Mutating an antibody Fv against a putative bacterial endonuclease

The target is a putative endonuclease from bacteria: MKKSNVYLLTNKYNTVIYVGVTTDLVRRIYEHKTGVFRGFSYRYNCTKLVYYEEYSNMDMAIEREKQIKAGNRRRKEYLIRSTNPEWVDLAKEWLFPYV

The starting Fv, numbered sequentially along each chain: VH: DVQLKQSGSSLVQPSQSLSVTCTVSGFSLSKYIVHWVRQSPGKGLEWLGVIYQLDRTSYNAAFISRLSITKDNSKSQVFFKMNSLQARDTAIYYCARLGVYEEDGKYRDYWGQGTSVTVSS VL: DIQVTQTPSSLSASLGGKVTITCKTSQDVDYDMAWYQHKPGKGPRLLIHYADELAPGIPSRFSGSGSGRDYSFSISNLEPEDIATYYCLQQRTPYTFGGGTKLEIK

Predicted starting complex, target first:
Amino acid sequence: MKKSNVYLLTNKYNTVIYVGVTTDLVRRIYEHKTGVFRGFSYRYNCTKLVYYEEYSNMDMAIEREKQIKAGNRRRKEYLIRSTNPEWVDLAKEWLFPYV
Amino acid sequence: DVQLKQSGSSLVQPSQSLSVTCTVSGFSLSKYIVHWVRQSPGKGLEWLGVIYQLDRTSYNAAFISRLSITKDNSKSQVFFKMNSLQARDTAIYYCARLGVYEEDGKYRDYWGQGTSVTVSS
Amino acid sequence: DIQVTQTPSSLSASLGGKVTITCKTSQDVDYDMAWYQHKPGKGPRLLIHYADELAPGIPSRFSGSGSGRDYSFSISNLEPEDIATYYCLQQRTPYTFGGGTKLEIK
Repeated sequence: MKKSNVYLLTNKYNTVIYVGVTTDLVRRIYEHKTGVFRGFSYRYNCTKLVYYEEYSNMDMAIEREKQIKAGNRRRKEYLIRSTNPEWVDLAKEWLFPYV
Repeated sequence: DVQLKQSGSSLVQPSQSLSVTCTVSGFSLSKYIVHWVRQSPGKGLEWLGVIYQLDRTSYNAAFISRLSITKDNSKSQVFFKMNSLQARDTAIYYCARLGVYEEDGKYRDYWGQGTSVTVSS
Repeated sequence: DIQVTQTPSSLSASLGGKVTITCKTSQDVDYDMAWYQHKPGKGPRLLIHYADELAPGIPSRFSGSGSGRDYSFSISNLEPEDIATYYCLQQRTPYTFGGGTKLEIK
């Protein structure tokens, strides 16, 4: 079965955090970086992947996404610091074969 | 299953170097970070350092001049090196993946078995 | 580096009683505080993270609280298995353990 992901994006200045969920993280991050989505993340230039969690089914990922969205910024920052204390783009070295 | 397996115990002479290899399984070093902690009779638990994504590191200021943490993602190995050991560095050294949310939604630590290091006088 | 002052350094308490341990940090760590149990011959065991969240499998008689620079950890209904050394860990990189609190029963 495909793995599902909950992920956090931010802008260059780490001032806006977007929470998303997907069944194809690599493709979804490519779409965010190339401006395919014209919603909130596009409006605030949220293209830097700073955190993600992996789930064996989409229902668990959706519930986790809702939980994270409902939390305050402090809680989201705690998650990011747990694995990415310097807030680097975790997708910086990813290969995007969707050319 | 997540596991961290450390190289065995060592006897080190004063001023020499300690090297410990932490071999991980069940997770990727490209996503998760590994911390180093020691337990000594004199100071209890001490956090030593961490290696992040993109091979970036952060060290406890008291150790930064003699500590080097590196990794090889393809071999699933983290390498800990500490120079200029003295008797006070006698301790059990641990590698650990500290607290992250896992696929079952639960927040867990995973610790290596520890490497006992004795610095002879 | 953020300094952490953990008090007391040792405690003696009766079975069924309650103890409280405190950690003060030199800077605001904004809930990034964890609590660990350490017993001889075993690796450290996570009890609490994010100041007040119990780790999986940890009994509710363990609790944490605090904010800013001031954090507390309590054990109620003390049992013999609680004999250990307890540490706080501030989790703003670089991390810092507190100095530890050795708990004895009696």

All structures and outcomes here are computed predictions about the binding interface, not measurements.

1. Heavy Tyr52 rests against target Pro85 and Glu86. If we mutate heavy tyrosine 52 to serine, do we lose predicted affinity? Yes, it falls sharply, and the starting design remains the running best. The variant has no reliable bound structure. This part of the target probably needs a side chain of tyrosine's size and shape.

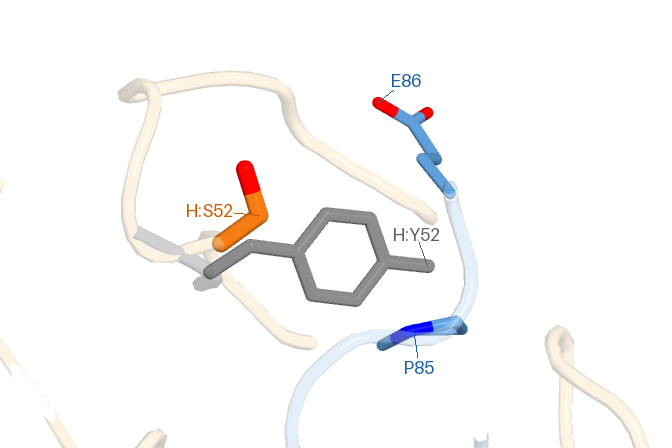
Heavy tyrosine 52 to serine, overlaid on the earlier pose, with the old side chain gray, the new one orange and target Pro85 and Glu86 blue. These views use one predicted model apiece and draw its polar contacts as dashes; the text goes by what most predictions agree on, which may be fewer bonds.

2. Light Tyr31 lies against target Arg74, and light His49 hydrogen-bonds to target Tyr78. Does mutating light tyrosine 31 to arginine and light histidine 49 to isoleucine bring stronger binding than that of the running best? No, predicted binding weakens. The arginine finds no steady partner, and the isoleucine only grazes Tyr78. Both the positive charge near Arg74 and the lost hydrogen bond may contribute. Light Asp30 also ends up near the similarly charged target Glu77.

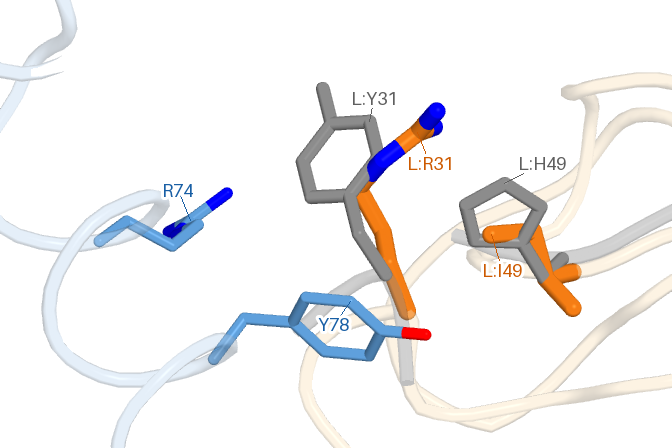
Light histidine 49 to isoleucine and tyrosine 31 to arginine, with target Arg74 and Tyr78.

3. Light Asp30 and Tyr31 both touch target Arg74, the aspartate forming a salt bridge. If we mutate light aspartate 30 to glycine and light tyrosine 31 to tryptophan, should we expect the binder to improve? No, expect a steep decline. The complex is too uncertain to show new contacts. Losing the charge pair, loosening the loop or enlarging the ring could each be responsible.

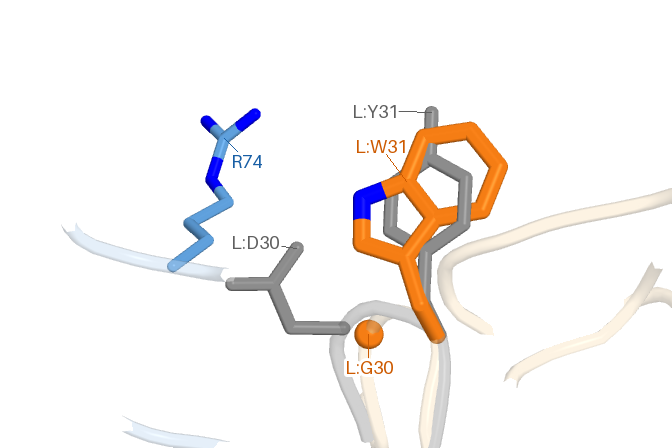
Light tyrosine 31 to tryptophan and aspartate 30 to glycine, beside target Arg74.

4. Heavy Ile33 touches target Thr83, while light Arg92 lies against target Arg81 despite their like charges. Compare the running best with a variant changing heavy isoleucine 33 to leucine and light arginine 92 to serine: which is predicted to bind more tightly? The running best, by a wide margin. The variant cannot be placed confidently. Any relief of repulsion is apparently outweighed, perhaps by lost packing at either position.

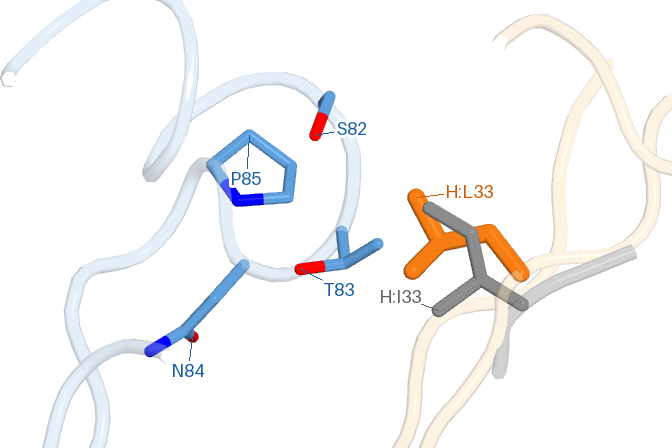
Heavy isoleucine 33 to leucine, with target Ser82, Thr83, Asn84 and Pro85.

5. Heavy Tyr101 contacts target Arg64 and Leu79 and hydrogen-bonds to Arg75, while light His49 bonds to target Tyr78. Can mutating heavy tyrosine 101 to valine and light histidine 49 to methionine be regarded as beneficial for engaging the target? No, it is predicted to be highly detrimental. No dependable pose emerges. Neither new side chain can reproduce the old hydrogen bonds, which may explain part of the loss.

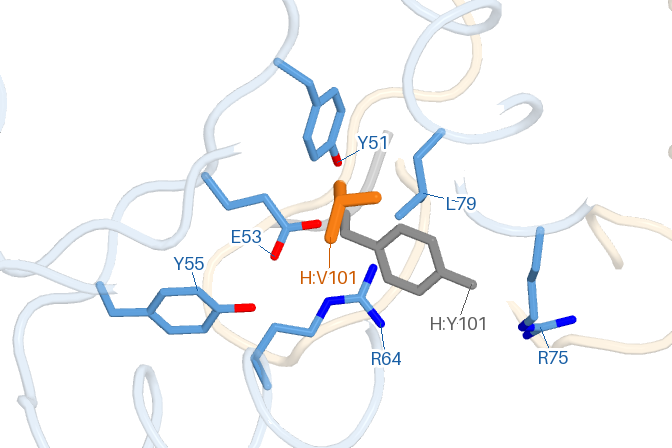
Heavy tyrosine 101 to valine, with target residues including Arg64, Arg75 and Leu79.

6. Heavy Glu103 forms a salt bridge with target Lys3 and touches Tyr55, while heavy Asp104 grazes target Met60. If we mutate heavy glutamate 103 to glutamine and heavy aspartate 104 to glycine, do we lose affinity? No, we are predicted to gain it, and both mutations are carried forward. The glutamine gives up the salt bridge but packs against Tyr55 and Met60 and hydrogen-bonds to the backbone and side chain of target Ser56. The glycine makes only glancing contact. This partly hydrophobic patch may prefer a less acidic loop.

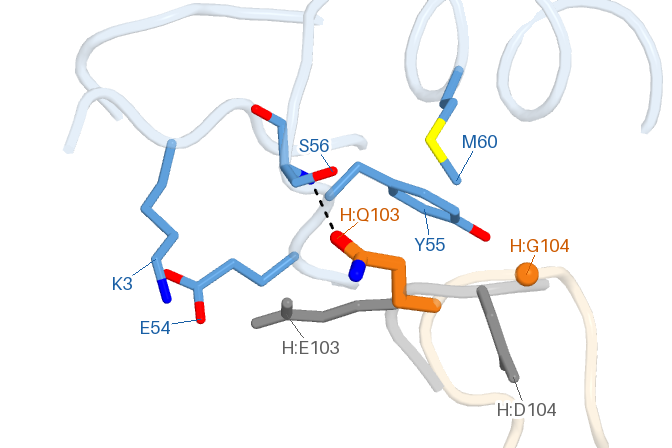
Heavy glutamate 103 to glutamine and aspartate 104 to glycine, near target Lys3, Tyr55, Ser56 and Met60.

7. Heavy Tyr107 leans on target Tyr78 and hydrogen-bonds to it. Does mutating heavy tyrosine 107 to tryptophan bring stronger binding than that of the running best? Yes, stronger binding is predicted, and the tryptophan is kept. Its larger ring spans target Tyr78, Leu79 and Ser82. Broader coverage of this helix seems to outweigh the loss of hydrogen bonds here, between heavy Tyr101 and target Arg75, and between heavy Gln103 and target Ser56.

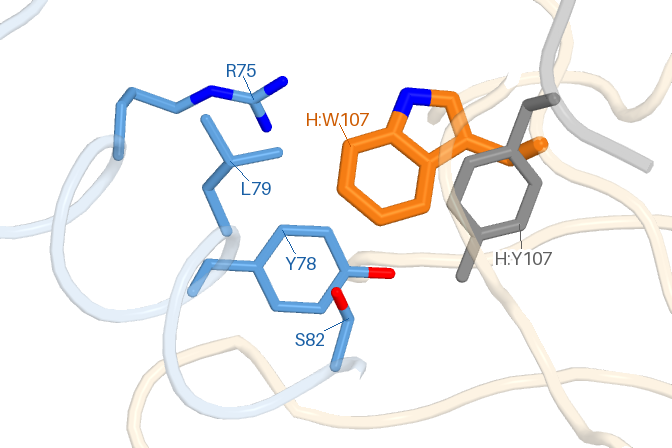
Heavy tyrosine 107 to tryptophan, with target Arg75, Tyr78, Leu79 and Ser82.

8. Heavy Ile33 now touches target Pro85, and heavy Tyr101 meets target Glu53, Arg64 and Leu79. Heavy Gln53 bonds to the backbone of target Thr83 and touches Leu90, while light Asp32 pairs with target Arg81. If we mutate heavy isoleucine 33 to tyrosine, glutamine 53 to proline and tyrosine 101 to arginine, plus light aspartate 32 to glycine, should we expect improvement? No, expect a large decline. Without a trustworthy pose, the cause stays open: crowding, a distorted loop, repulsion from Arg64 and the missing salt bridge are all plausible.

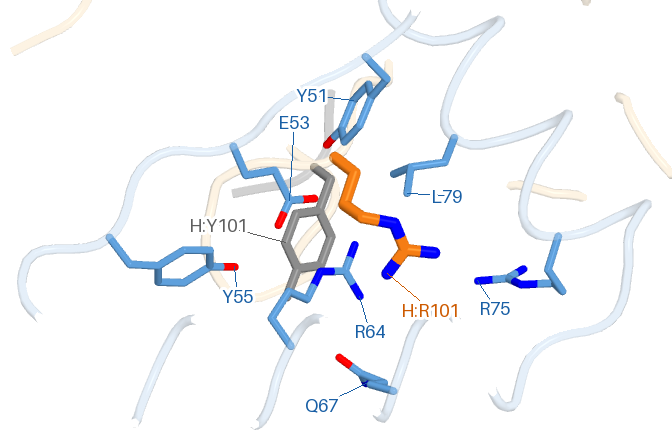
Heavy tyrosine 101 to arginine, overlaid on the earlier pose near target Glu53, Arg64, Arg75 and Leu79.

9. Heavy Gln53 still meets target Thr83 and Leu90, and heavy Tyr101 meets target Glu53, Arg64 and Leu79. Compare the running best with a variant changing heavy glutamine 53 to leucine and heavy tyrosine 101 to proline: which is predicted to bind more tightly? Neither; they look equivalent, so the running best stands. The leucine contacts target Asn84 and Val88, and the proline target Tyr51 and Leu79. A new backbone hydrogen bond from heavy Gly104 to target Tyr55 may help offset the missing aromatic ring.

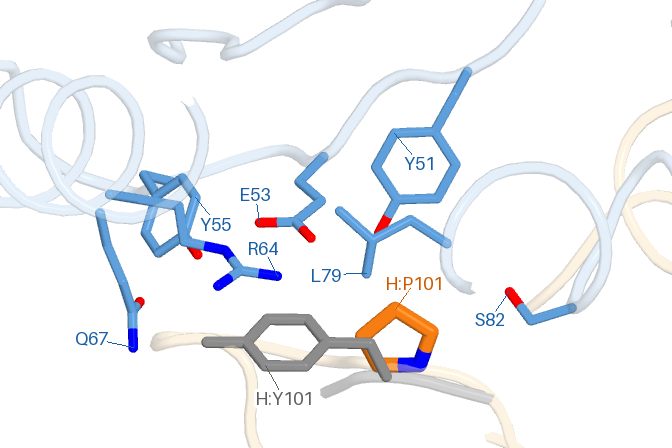
Heavy tyrosine 101 to proline, with target residues including Tyr51, Tyr55 and Leu79.

10. Heavy Gln53 hydrogen-bonds to the backbone of target Thr83 and rests on Leu90. Can mutating heavy glutamine 53 to leucine alone be regarded as beneficial? No, it is predicted to be inconsequential and is not adopted in this round. The leucine again settles against target Asn84 and Val88, apparently trading a hydrogen bond for nonpolar packing of similar worth.

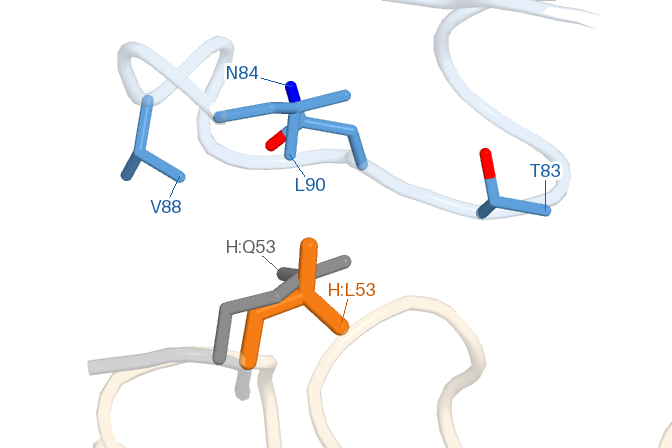
Heavy glutamine 53 to leucine, with target Thr83, Asn84, Val88 and Leu90.

11. Light Asp32 forms a salt bridge with target Arg81, and light His49 touches and hydrogen-bonds to target Tyr78. If we mutate light aspartate 32 to proline and light histidine 49 to aspartate, do we lose affinity? Yes, predicted affinity drops greatly, and the bound arrangement is uncertain. Proline cannot pair with Arg81 and may strain the loop, while aspartate offers Tyr78 no ring. Either could account for the decline.

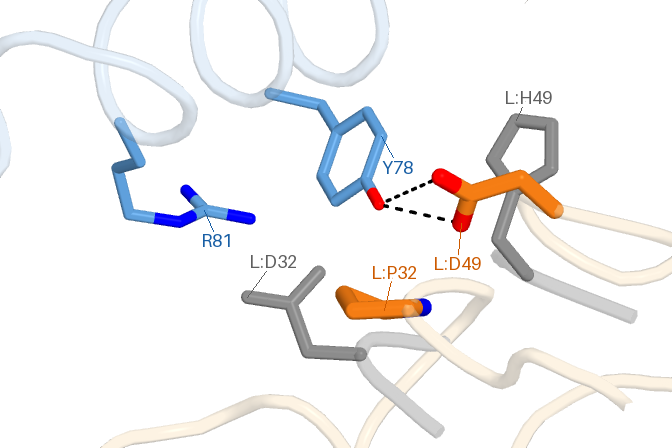
Light histidine 49 to aspartate and aspartate 32 to proline, with target Tyr78 and Arg81.

12. Heavy Lys31 touches target Tyr52 and bonds to its backbone. Heavy Tyr101 meets target Glu53, Arg64 and Leu79, heavy Gln103 covers target Tyr55 and Met60, and light Glu53 pairs with target Arg75. If we mutate heavy lysine 31 to arginine, tyrosine 101 to valine and glutamine 103 to proline, plus light glutamate 53 to aspartate, should we expect improvement? No, expect a severe decline. The arginine and aspartate preserve the old contacts, but the valine keeps only target Glu53 and the proline only Tyr55. Heavy Gln53, Val100 and Trp107 also lose contacts. Thinner packing around the third heavy-chain loop is a likely cause.

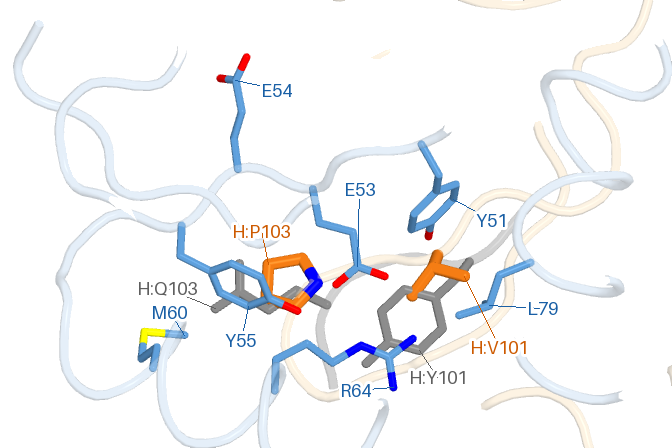
Heavy tyrosine 101 to valine and glutamine 103 to proline, near target Glu53, Tyr55, Met60, Arg64 and Leu79.

13. Heavy Lys31 engages target Tyr52, heavy Gln53 meets target Thr83 and Leu90, heavy Val100 also touches Thr83, and light Thr93 just brushes target Pro85. Compare the running best with a variant changing heavy lysine 31 to arginine, glutamine 53 to leucine and valine 100 to threonine, plus light threonine 93 to leucine: which is predicted to bind more tightly? The variant, which becomes the running best. Heavy Arg31 keeps the lysine's contacts, heavy Leu53 meets target Asn84 and Val88, heavy Thr100 shifts to target Ser82, and light Leu93 packs against Pro85. Fuller nonpolar coverage of this target loop may help. Heavy Leu53 is neutral alone, so the gain probably requires at least one of the other mutations.

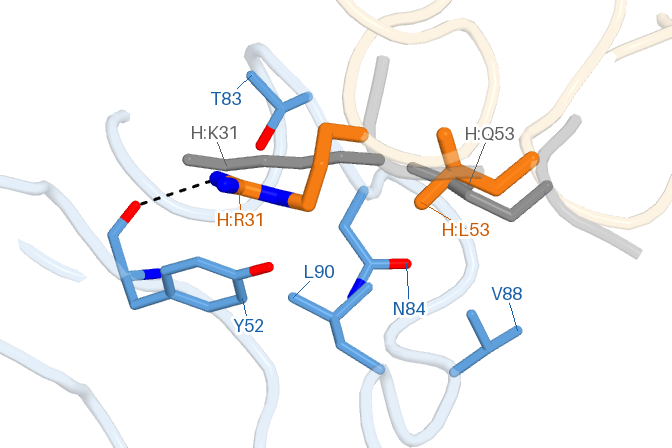
Heavy glutamine 53 to leucine and lysine 31 to arginine, near target Tyr52, Thr83, Asn84 and Val88.

14. Heavy Ser30 and Gly99 graze target Leu90 and Ser82, respectively. Light Asp30 touches target Arg74, while light Tyr50 hydrogen-bonds to Arg74 and lies across it, Arg75 and Tyr78. Does mutating heavy serine 30 to phenylalanine and glycine 99 to arginine, plus light aspartate 30 to serine and tyrosine 50 to lysine, strengthen binding? No, modelled binding weakens. Heavy Arg99 reaches target Tyr78 and Ser82, but neither new residue at position 30 holds a contact. Light Lys50 still engages Tyr78, yet sits near the positive Arg75, which loses its salt bridge to light Glu53. Disruption of this basic patch probably outweighs the contacts gained elsewhere.

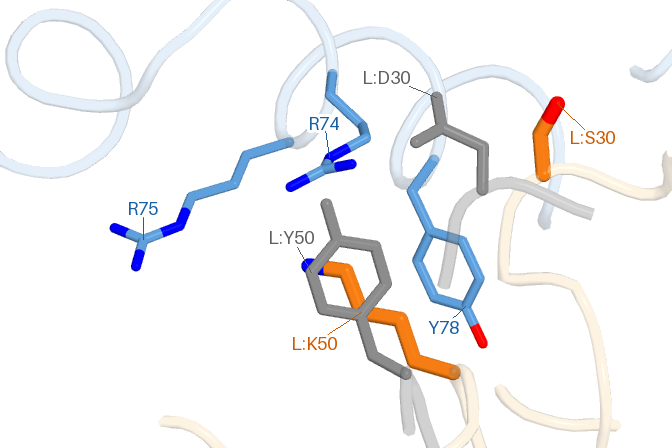
Light tyrosine 50 to lysine and aspartate 30 to serine, with target Arg74, Arg75 and Tyr78.

15. Heavy Tyr52 covers target Pro85 and Glu86, and heavy Tyr101 meets target Glu53, Arg64 and Leu79. Light Tyr31 touches target Arg74, and light Leu93 touches Pro85. Can mutating heavy tyrosine 52 to glutamate and tyrosine 101 to aspartate, plus light tyrosine 31 to leucine and leucine 93 to isoleucine, be regarded as beneficial? No, it is predicted to be very detrimental. Both light-chain replacements keep their partners. Heavy Glu52 does too, but brings negative charge beside Glu86, while heavy Asp101 loses steady contact and nearby packing thins. The two new acids are the likeliest causes.

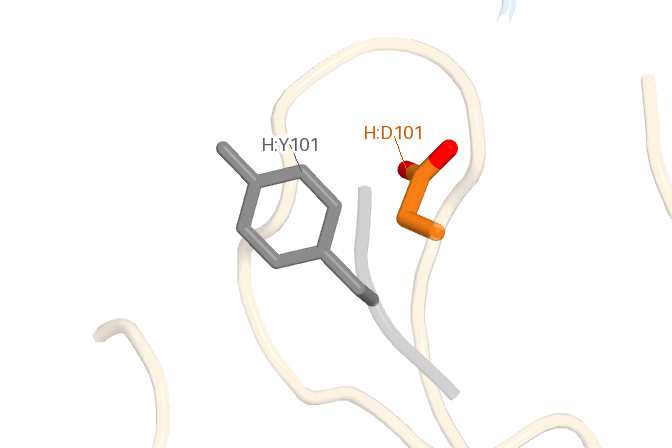
Heavy tyrosine 101 to aspartate, with the old binder overlaid on the new pose and no target residue close enough to draw.

16. Heavy Tyr52 remains against target Pro85 and Glu86. If we mutate heavy tyrosine 52 to tryptophan, do we lose affinity? Yes, predicted affinity falls steeply. The tryptophan touches the same two residues, so the contacts do not explain the loss. Together with the serine and glutamate variants, it suggests a site closely fitted to tyrosine.

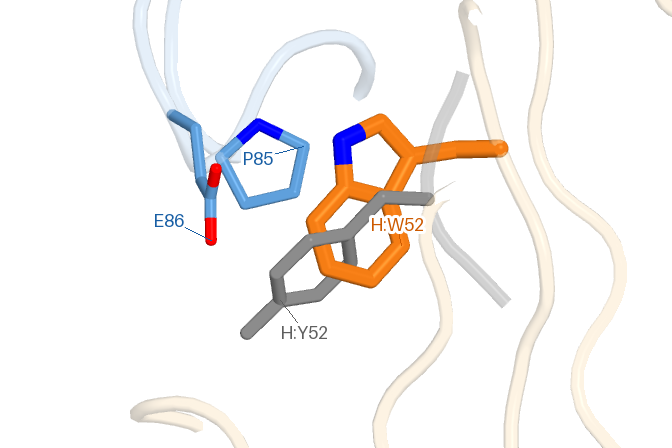
Heavy tyrosine 52 to tryptophan, with target Pro85 and Glu86.

The overall best design comes from round 13 and carries heavy Arg31, Leu53, Thr100, Gln103, Gly104 and Trp107, plus light Leu93. It has a confidently modelled interface and is predicted to bind far better than the start: VH: DVQLKQSGSSLVQPSQSLSVTCTVSGFSLSRYIVHWVRQSPGKGLEWLGVIYLLDRTSYNAAFISRLSITKDNSKSQVFFKMNSLQARDTAIYYCARLGTYEQGGKWRDYWGQGTSVTVSS VL: DIQVTQTPSSLSASLGGKVTITCKTSQDVDYDMAWYQHKPGKGPRLLIHYADELAPGIPSRFSGSGSGRDYSFSISNLEPEDIATYYCLQQRLPYTFGGGTKLEIK

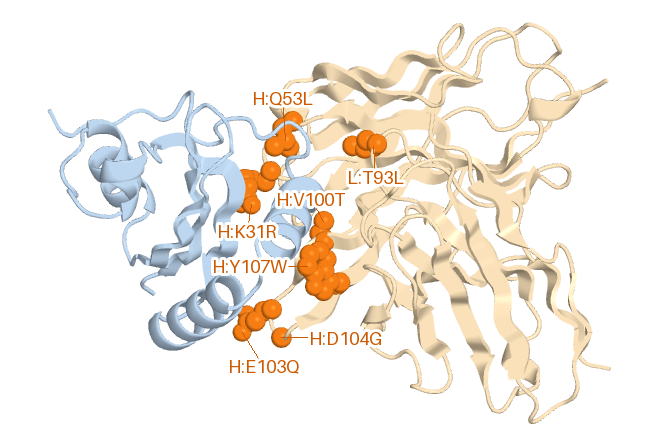
The final complex, with the target pale blue, the binder pale orange and the side chains that differ from the start as orange spheres.

The predictions favor a binder that meets the target helix around Arg74 to Ser82 with aromatic rings and acids. Heavy Trp107 covers target Tyr78 and Leu79 and is the only gain traced to a single mutation. Light Tyr31, His49 and Tyr50 add ring contacts, while light Asp32 and Glu53 pair with target Arg81 and Arg75, respectively.

Along the target loop from Asn84 to Val88, they favor tyrosine at heavy 52, nonpolar neighbors at heavy 33, heavy 54 and light 93, and heavy Arg56 opposite target Glu86. Heavy 53 accepts glutamine or leucine. Near target Tyr55 and Met60, the neutral pair of heavy Gln103 and Gly104 is preferred to two acids. Tyrosine suits heavy 101, although proline is tolerated alongside heavy Leu53.

The predictions argue most directly against shrinking or enlarging heavy Tyr52. Less certainly, because these mutations come in combinations, they disfavor valine or charged residues at heavy 101, replacing light His49 or Asp32, and adding positive charge beside target Arg74 and Arg75.